Engineer: The target is ACR from Methanocella: MAVLRKGDGTVVASEVEMADTLLKQTIGLMFRKSIPSGYAMIFDMRREQYISIHMMFVFFPIDLVYLDRNRRIIDIKRHLRPWIGVAAAKKPARYAIELPDGTVEACGLKESETLEW

The starting nanobody, numbered sequentially along its chain, is: QVQLQESGGGLVQPGSSLRLSCAASGFTFDDFIMHWVRQAPGKGPEWVSIIDPDGDTINYATSVKGRFSISRDNPSKTLYLQMNSLRPEDSAVYYCARIANYEDDRGGTLMHVAYRGQGTQVTVSS

A model of the two together, with the target as the first chain:
């Protein structure tokens, strides 16, 4: 199983889901009752581009990080509100990672850090 | 503007069949992935099924696989859900939905955008 880590080895998530099918890419976390602590969903958009994410049909708040092609954090969005939240990356990203609410603070995730999985 | 109108719900006995229809307008229906979603009283919405524009990629929630069949008729801009062997736990308001990712005006992606209709009630009760 993939594990999401900071460069210093700190575990960010031990239950990693890759959004590697059409269904997963379009639905994301929609319709789920909850996600466990230590969970992450990773979207690989295959190229750097502006990415905006809506929270429609997502019933709980989340944290979200955007990464460039080198897997470096370039934007962080905390506490995206259920149903109404919208997050637009401030510059082009290749990856988006959806995390349980509070994960960014708990793991001390900062812009410029590199994540591994 | 996107409009979706569901119909065909009703009160039926367990084991019955129903066919739901969804009339689409205000967008190029032929180009879009379509979904069925349902919501039972006191529960959050539940994803039911997906169909791609050509009908080649179809999937179902595990709770309905083998009993429900999604289809579309692109000339009439209509989405269908054939529901067989209905159970009391299938009782819900059923919505057709357009849930998709879109290219924005900068060549980026706008993810997880959803439109749905007002829904049609299905009640399975003896």
């Amino acid at each position: 199983m993939a594990v999401l880590r900071k460069g210093d080895g700190t575990v960010v998530a031990s239950e990693v889901e890759m959004a590697d099918t059409l269904l997963k890419q379009t639905i994301g976390l929609m319709f789920r009752k909850s996600i466990p602590s230590g969970y992450a969903m990773i979207f690989d958009m295959r190229r750097e581009q502006y990415i905006s994410i809506h929270m429609m049909f997502v019933f709980f708040p989340i944290d979200l990080v955007y990464l460039d092609r080198n897997r470096r954090i370039i934007d962080i969005k905390r506490h995206l509100r259920p149903w109404i939240g919208v997050a637009a990356a401030k510059k082009p990203a290749r990856y988006a990672i959806e995390l349980p609410d509070g994960t960014v603070e708990a793991c001390g995730l900062k812009e410029s850090e590199t994540l591994e999985w | 503007q996107v409009q979706l109108q569901e119909s065909g719900g009703g009160l039926v006995q367990p084991g019955s069949s129903l066919r739901l229809s969804c009339a689409a307008s205000g967008f190029t229906f032929d180009d879009f992935i379509m979904h069925w979603v349902r919501q039972a009283p006191g529960k959050g919405p539940e994803w039911v099924s997906i169909i791609d524009p050509d009908g080649d990629t179809i999937n179902y929630a595990t709770s309905v696989k083998g009993r429900f069949s999604i289809s579309r008729d692109n000339p009439s801009k209509t989405l269908y859900l054939q529901m067989n062997s209905l159970r009391p736990e299938d009782s819900a308001v059923y919505y057709c939905a357009r849930i998709a990712n879109y290219e924005d005006d900068r060549g980026g992606t706008l993810m997880h955008v959803a439109y749905r209709g007002q829904g049609t009630q299905v009640t399975v009760s003896s």

Analyst: Every structure and effect discussed here is computed, and none is measured.

Engineer: Should I expect D104→P in the binder to boost binding?

Analyst: No, expect a steep decline. D104 sits in CDR3 and makes no lasting contact with the target, yet the proline variant has no reliable bound arrangement. Lost contacts cannot explain that. Proline restricts the backbone and removes its amide hydrogen, so it may disturb the shape of the loop. The starting design remains the parent.

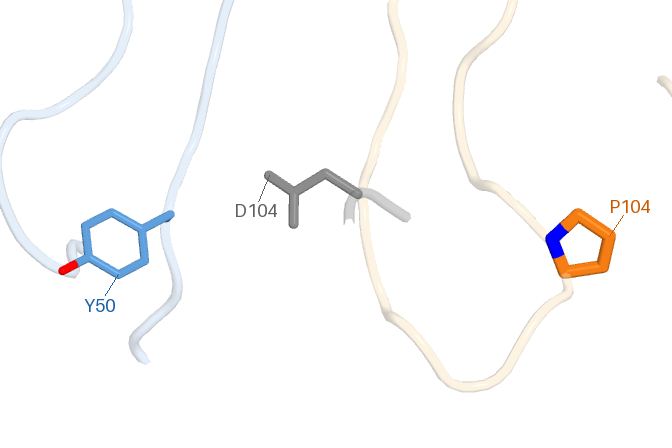
D104→P is overlaid on the parent's pose near target Y50, with the old side chain gray, the new one orange and the target blue. The close-ups each come from a single predicted structure, whose polar contacts are dashed; the description keeps to bonds found in a majority of the models.

Engineer: State how R106→D together with T109→V alters the interaction with the target.

Analyst: The predicted interaction is greatly diminished, so neither is kept. In the parent's CDR3, R106 rests against target Y50. T109 touches target M45, hydrogen-bonds to Q49 and pairs its backbone with those of Y50 and S52. The variant cannot be placed with confidence. Aspartate lacks arginine's reach across an aromatic ring, and valine lacks threonine's hydroxyl, so either could be responsible.

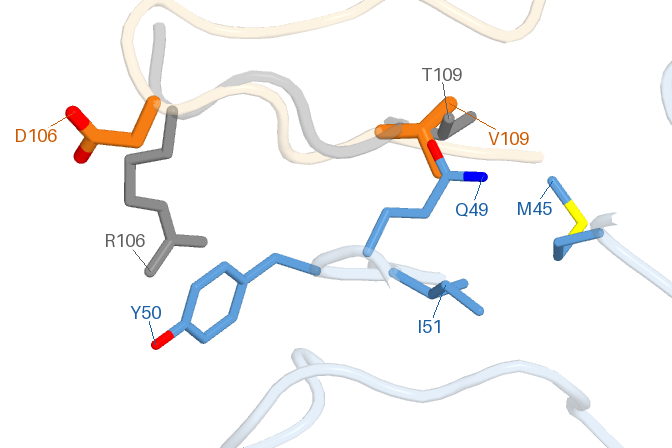
R106→D and T109→V are shown with target M45, Q49, Y50 and I51.

Engineer: Say we put V113→S into the binder. Gain, loss, or no real change in binding?

Analyst: A large predicted loss, and the parent stays. V113, in CDR3, lies against H54 on a target strand, and with serine no convincing complex emerges. A small polar side chain probably offers too little surface to cover that ring.

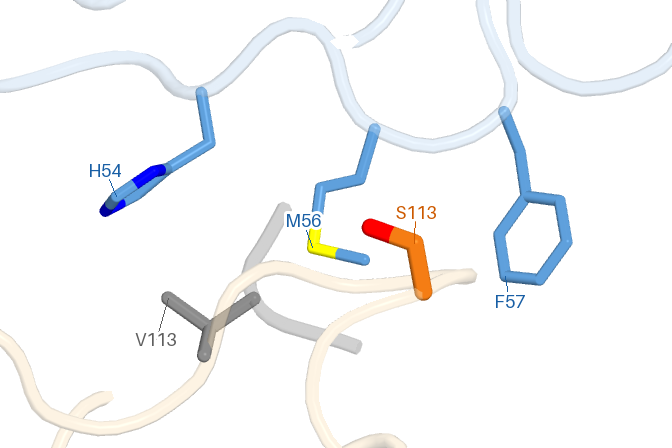
V113→S is overlaid on the parent's pose beside target H54, M56 and F57.

Engineer: Tell me if G108→R with L110→H compromises binding.

Analyst: It doesn't; the pair is predicted to strengthen it. In CDR3, G108 only grazes target Q49 and Y50, whereas arginine lies against Y50 and hydrogen-bonds to S52 and the I51 backbone. L110 leans on target S52 and H54, while histidine hydrogen-bonds to H54. Binder H112 also gains a hydrogen bond to target E98.

In exchange, binder R106 leaves target Y50, binder G107 loses its backbone bond to target R47, and binder T109 comes off target M45. Polar side chains seem to suit this face of the strand, though neither substitution can be credited alone. Both go into the new parent.

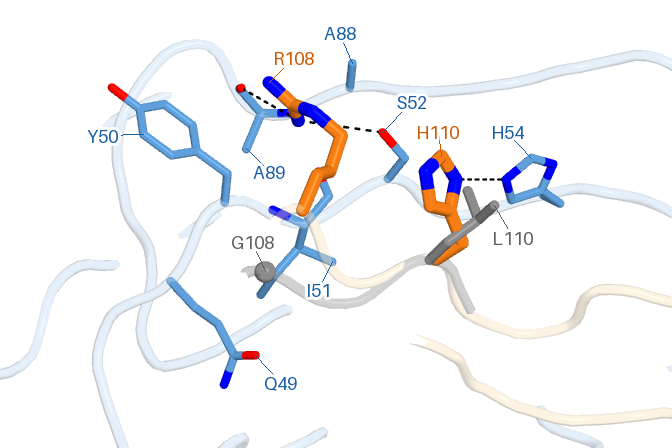
G108→R and L110→H are shown with target Y50, I51, S52 and H54.

Engineer: Should I expect R108→K to boost binding?

Analyst: No, expect about the same. Lysine touches target Y50 and S52 but lacks arginine's hydrogen bonds to S52 and the I51 backbone. That suggests those bonds add little when a long, positively charged side chain still lies along Y50. The parent keeps arginine.

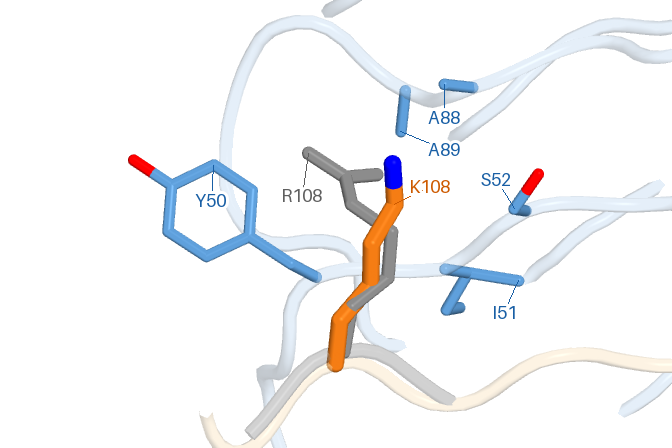
R108→K is shown with target Y50, I51, S52, A88 and A89.

Engineer: State how M111→N alters the interaction.

Analyst: It is sharply diminished in the prediction. M111, in CDR3, nestles among target F43, M45, I51 and I53 while its backbone pairs with S52 and H54. The asparagine variant finds no dependable binding position. Its short, polar amide is probably a poor match for that hydrophobic pocket, so methionine stays.

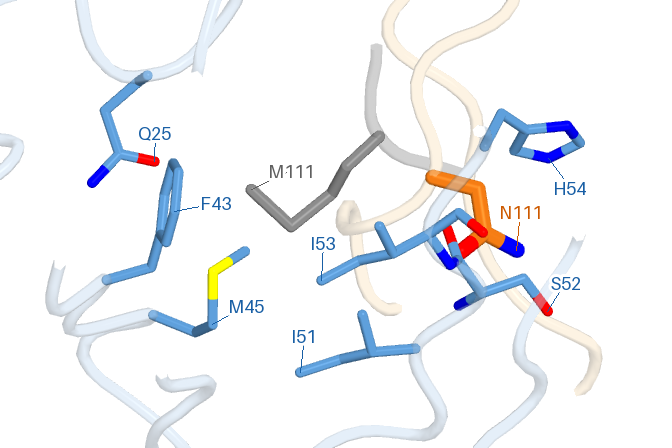
M111→N is overlaid on the parent's pose among target F43, M45, I51 and I53.

Engineer: Say we introduce V113→L. Gain, loss, or no real change?

Analyst: A predicted gain, and this becomes the parent. Leucine rests on target H54, as valine does. Elsewhere, binder I50 and T57 in CDR2 pick up target L22, and binder I99 reaches target F57, while binder N101 stops resting on target T26. Taken with the serine result, this suggests the position prefers hydrophobic bulk, with leucine perhaps adjusting how the whole binder sits.

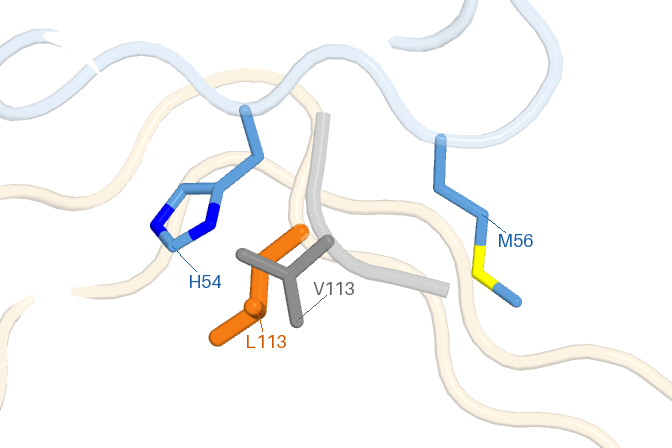
V113→L is shown with target H54 and M56.

Engineer: Tell me if M111→N compromises binding in this new parent.

Analyst: Yes, predicted binding is severely compromised, and the parent stands. M111 has the same contacts with target F43, M45, I51 and I53 and the same backbone pairing, and asparagine again leaves the complex uncertain. Leucine at binder position 113 apparently cannot make up for a polar group in that pocket.

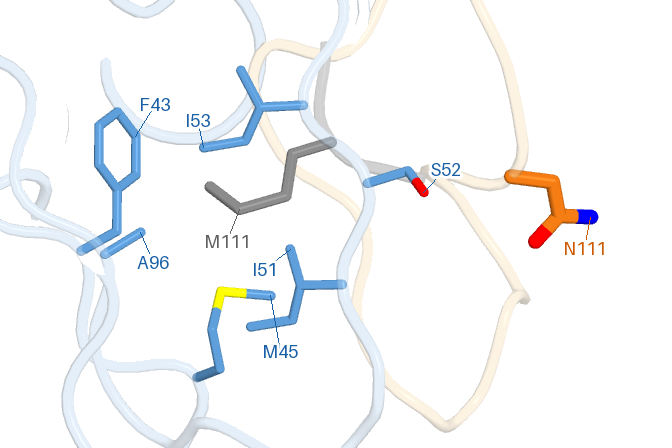
M111→N is overlaid on the parent's pose with target F43, M45, I51, S52, I53 and A96.

Engineer: Should I expect H112→T to boost binding?

Analyst: No, expect a large decline. H112, in CDR3, sits against target F43 and hydrogen-bonds to E98 and the T26 backbone. Threonine yields no trustworthy placement. It can hydrogen-bond too, but it is probably too short to span those partners and has no ring to set against F43. Histidine stays.

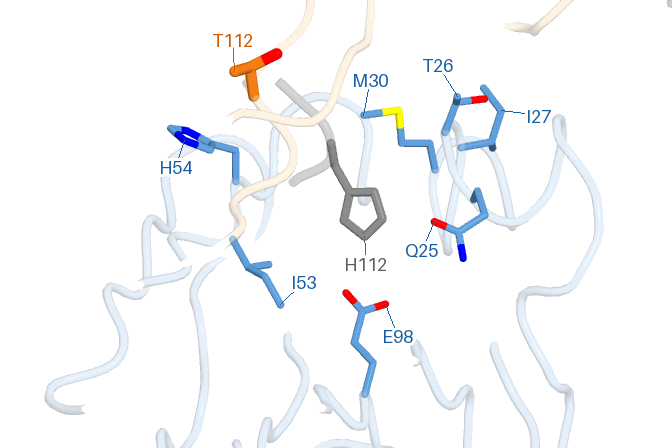
H112→T is overlaid on the parent's pose near target Q25, T26, M30 and E98.

Engineer: State how A100→G alters the interaction.

Analyst: The modelled interaction is enhanced, and G100 is carried forward. Both alanine and glycine only brush target T26, so direct contacts don't explain it. Further along CDR3, R108 gains a hydrogen bond to the backbone of target A89. Binder H112 gives up its bonds to target E98 and the T26 backbone, bonding to the Q25 backbone instead. Glycine's flexibility may let the loop settle more comfortably.

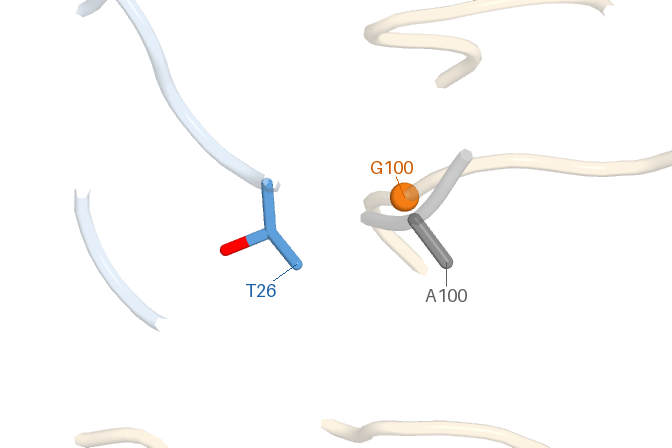
A100→G is shown beside target T26.

Engineer: Say we build in T109→W. Gain, loss, or no real change?

Analyst: A predicted loss, so threonine stays. Tryptophan preserves the backbone pairing with target Y50 and S52, but only leans on Q49 where threonine hydrogen-bonds to it. Binder H112 regains its bond to the target's T26 backbone, which is not enough to compensate. Bulk seems a poor substitute for a polar contact with Q49.

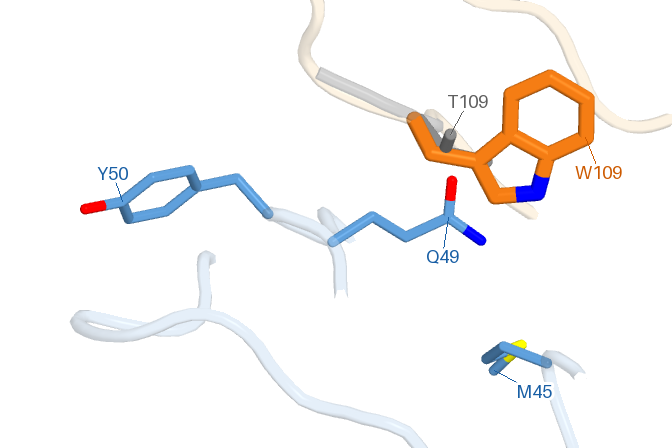
T109→W is shown with target M45, Q49 and Y50.

Engineer: Tell me if M111→N with H112→P compromises binding.

Analyst: Yes, it is predicted to be badly compromised, with no credible bound arrangement, and neither is kept. The pair removes methionine from the target's hydrophobic pocket, along with the histidine that touches target F43 and bonds to the Q25 backbone. Proline could also distort the neighbouring backbone pairing. However, M111→N alone is very damaging in earlier parents, so proline's share is unknown.

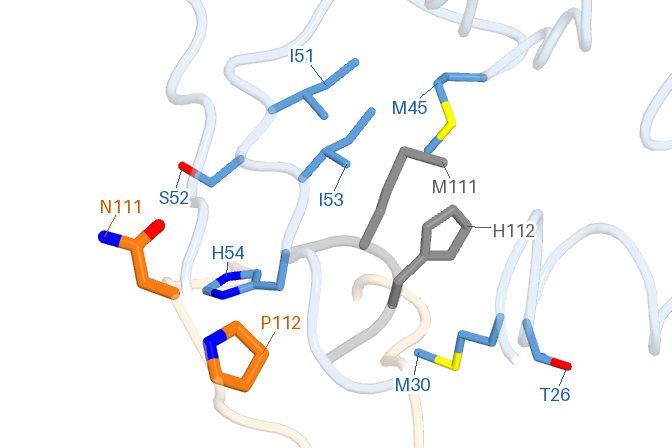
M111→N and H112→P are overlaid on the parent's pose with target T26, M30, M45, I51 and I53.

Engineer: Should I expect I99→E to boost binding?

Analyst: No, expect a heavy drop. I99, near the start of CDR3, contacts target M30, F31 and F57, and the glutamate variant cannot be positioned reliably. Burying a negative charge among those nonpolar side chains is likely to be costly. The parent is unchanged.

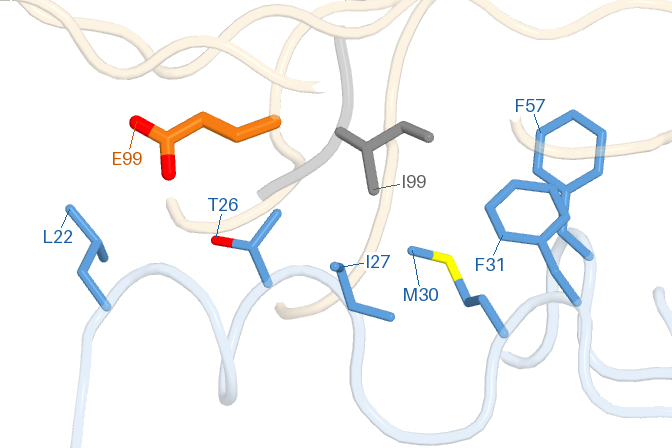
I99→E is shown with target I27, M30, F31 and F57.

Engineer: State how I50→V together with H112→A alters the interaction.

Analyst: It is predicted to be much diminished, and the parent stays. Binder I50, in CDR2, touches L22 and L23 on a target helix, while binder H112 meets target F43 and the Q25 backbone. With both shortened, no well-defined complex appears. Losing histidine is a plausible cause given the threonine result, but valine's shorter reach toward the leucines may contribute.

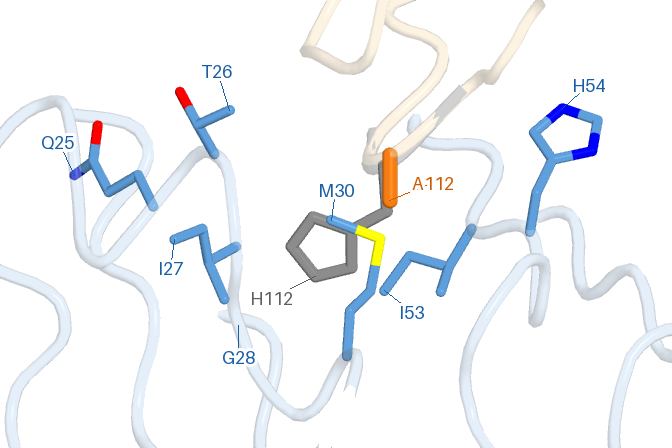
H112→A is shown with target Q25, T26, M30, I53 and H54.

Engineer: Say we make T109→G. Gain, loss, or no real change?

Analyst: A computed loss, so it is not kept. The backbone still pairs with target Y50 and S52, but the hydrogen bond to Q49 goes. Binder R108 also loses its bonds to target S52 and the I51 and A89 backbones. Glycine may loosen this stretch, though the missing Q49 bond is what it shares with tryptophan and is the simpler explanation for both.

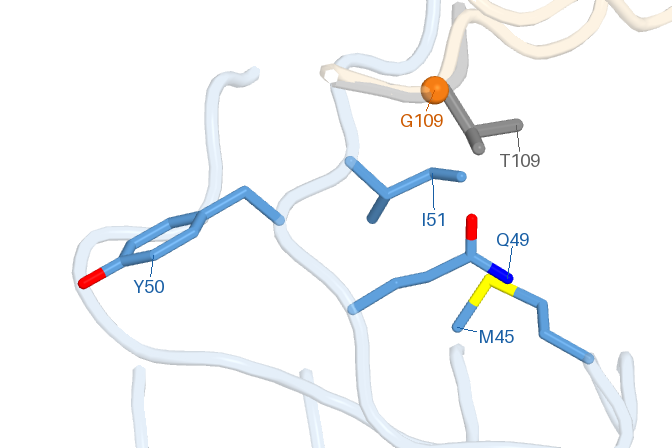
T109→G is shown with target M45, Q49, Y50 and I51.

Engineer: Which variant ranks best overall?

Analyst: The one carrying A100→G, G108→R, L110→H and V113→L. It ranks far above the start, and its interface is predicted with confidence. Its sequence is: QVQLQESGGGLVQPGSSLRLSCAASGFTFDDFIMHWVRQAPGKGPEWVSIIDPDGDTINYATSVKGRFSISRDNPSKTLYLQMNSLRPEDSAVYYCARIGNYEDDRGRTHMHLAYRGQGTQVTVSS

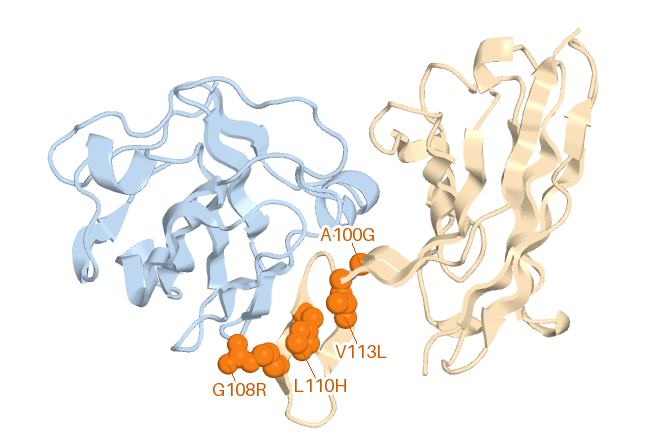
The whole final complex is shown with the target pale blue, the binder pale orange and the side chains that differ from the start as orange spheres.

Engineer: What does this target want from a binder?

Analyst: The predictions favor a CDR3 that pairs its backbone with target Y50, S52 and H54, supported by hydrophobic side chains. Binder M111 fills the pocket of target F43, M45, I51 and I53, and binder I99 meets target M30, F31 and F57. At binder position 113, leucine does better than valine against target H54.

Around that core, they favor histidine at 112 for ring contact and hydrogen bonding, threonine at 109 to bond with target Q49, and glycine over alanine at 100. Arginine or lysine at 108 suits target Y50, in the company of histidine at 110.

Outside CDR3, the binder's framework residues V37, P45 and W47 cover target F31, and its I33, I50 and T57 meet target L22. No variant isolates these positions, so their importance is inferred from contacts alone.

The predictions argue against a negative charge at 99, proline at 104, tryptophan or glycine at 109, and short polar side chains at 111, 112 or 113.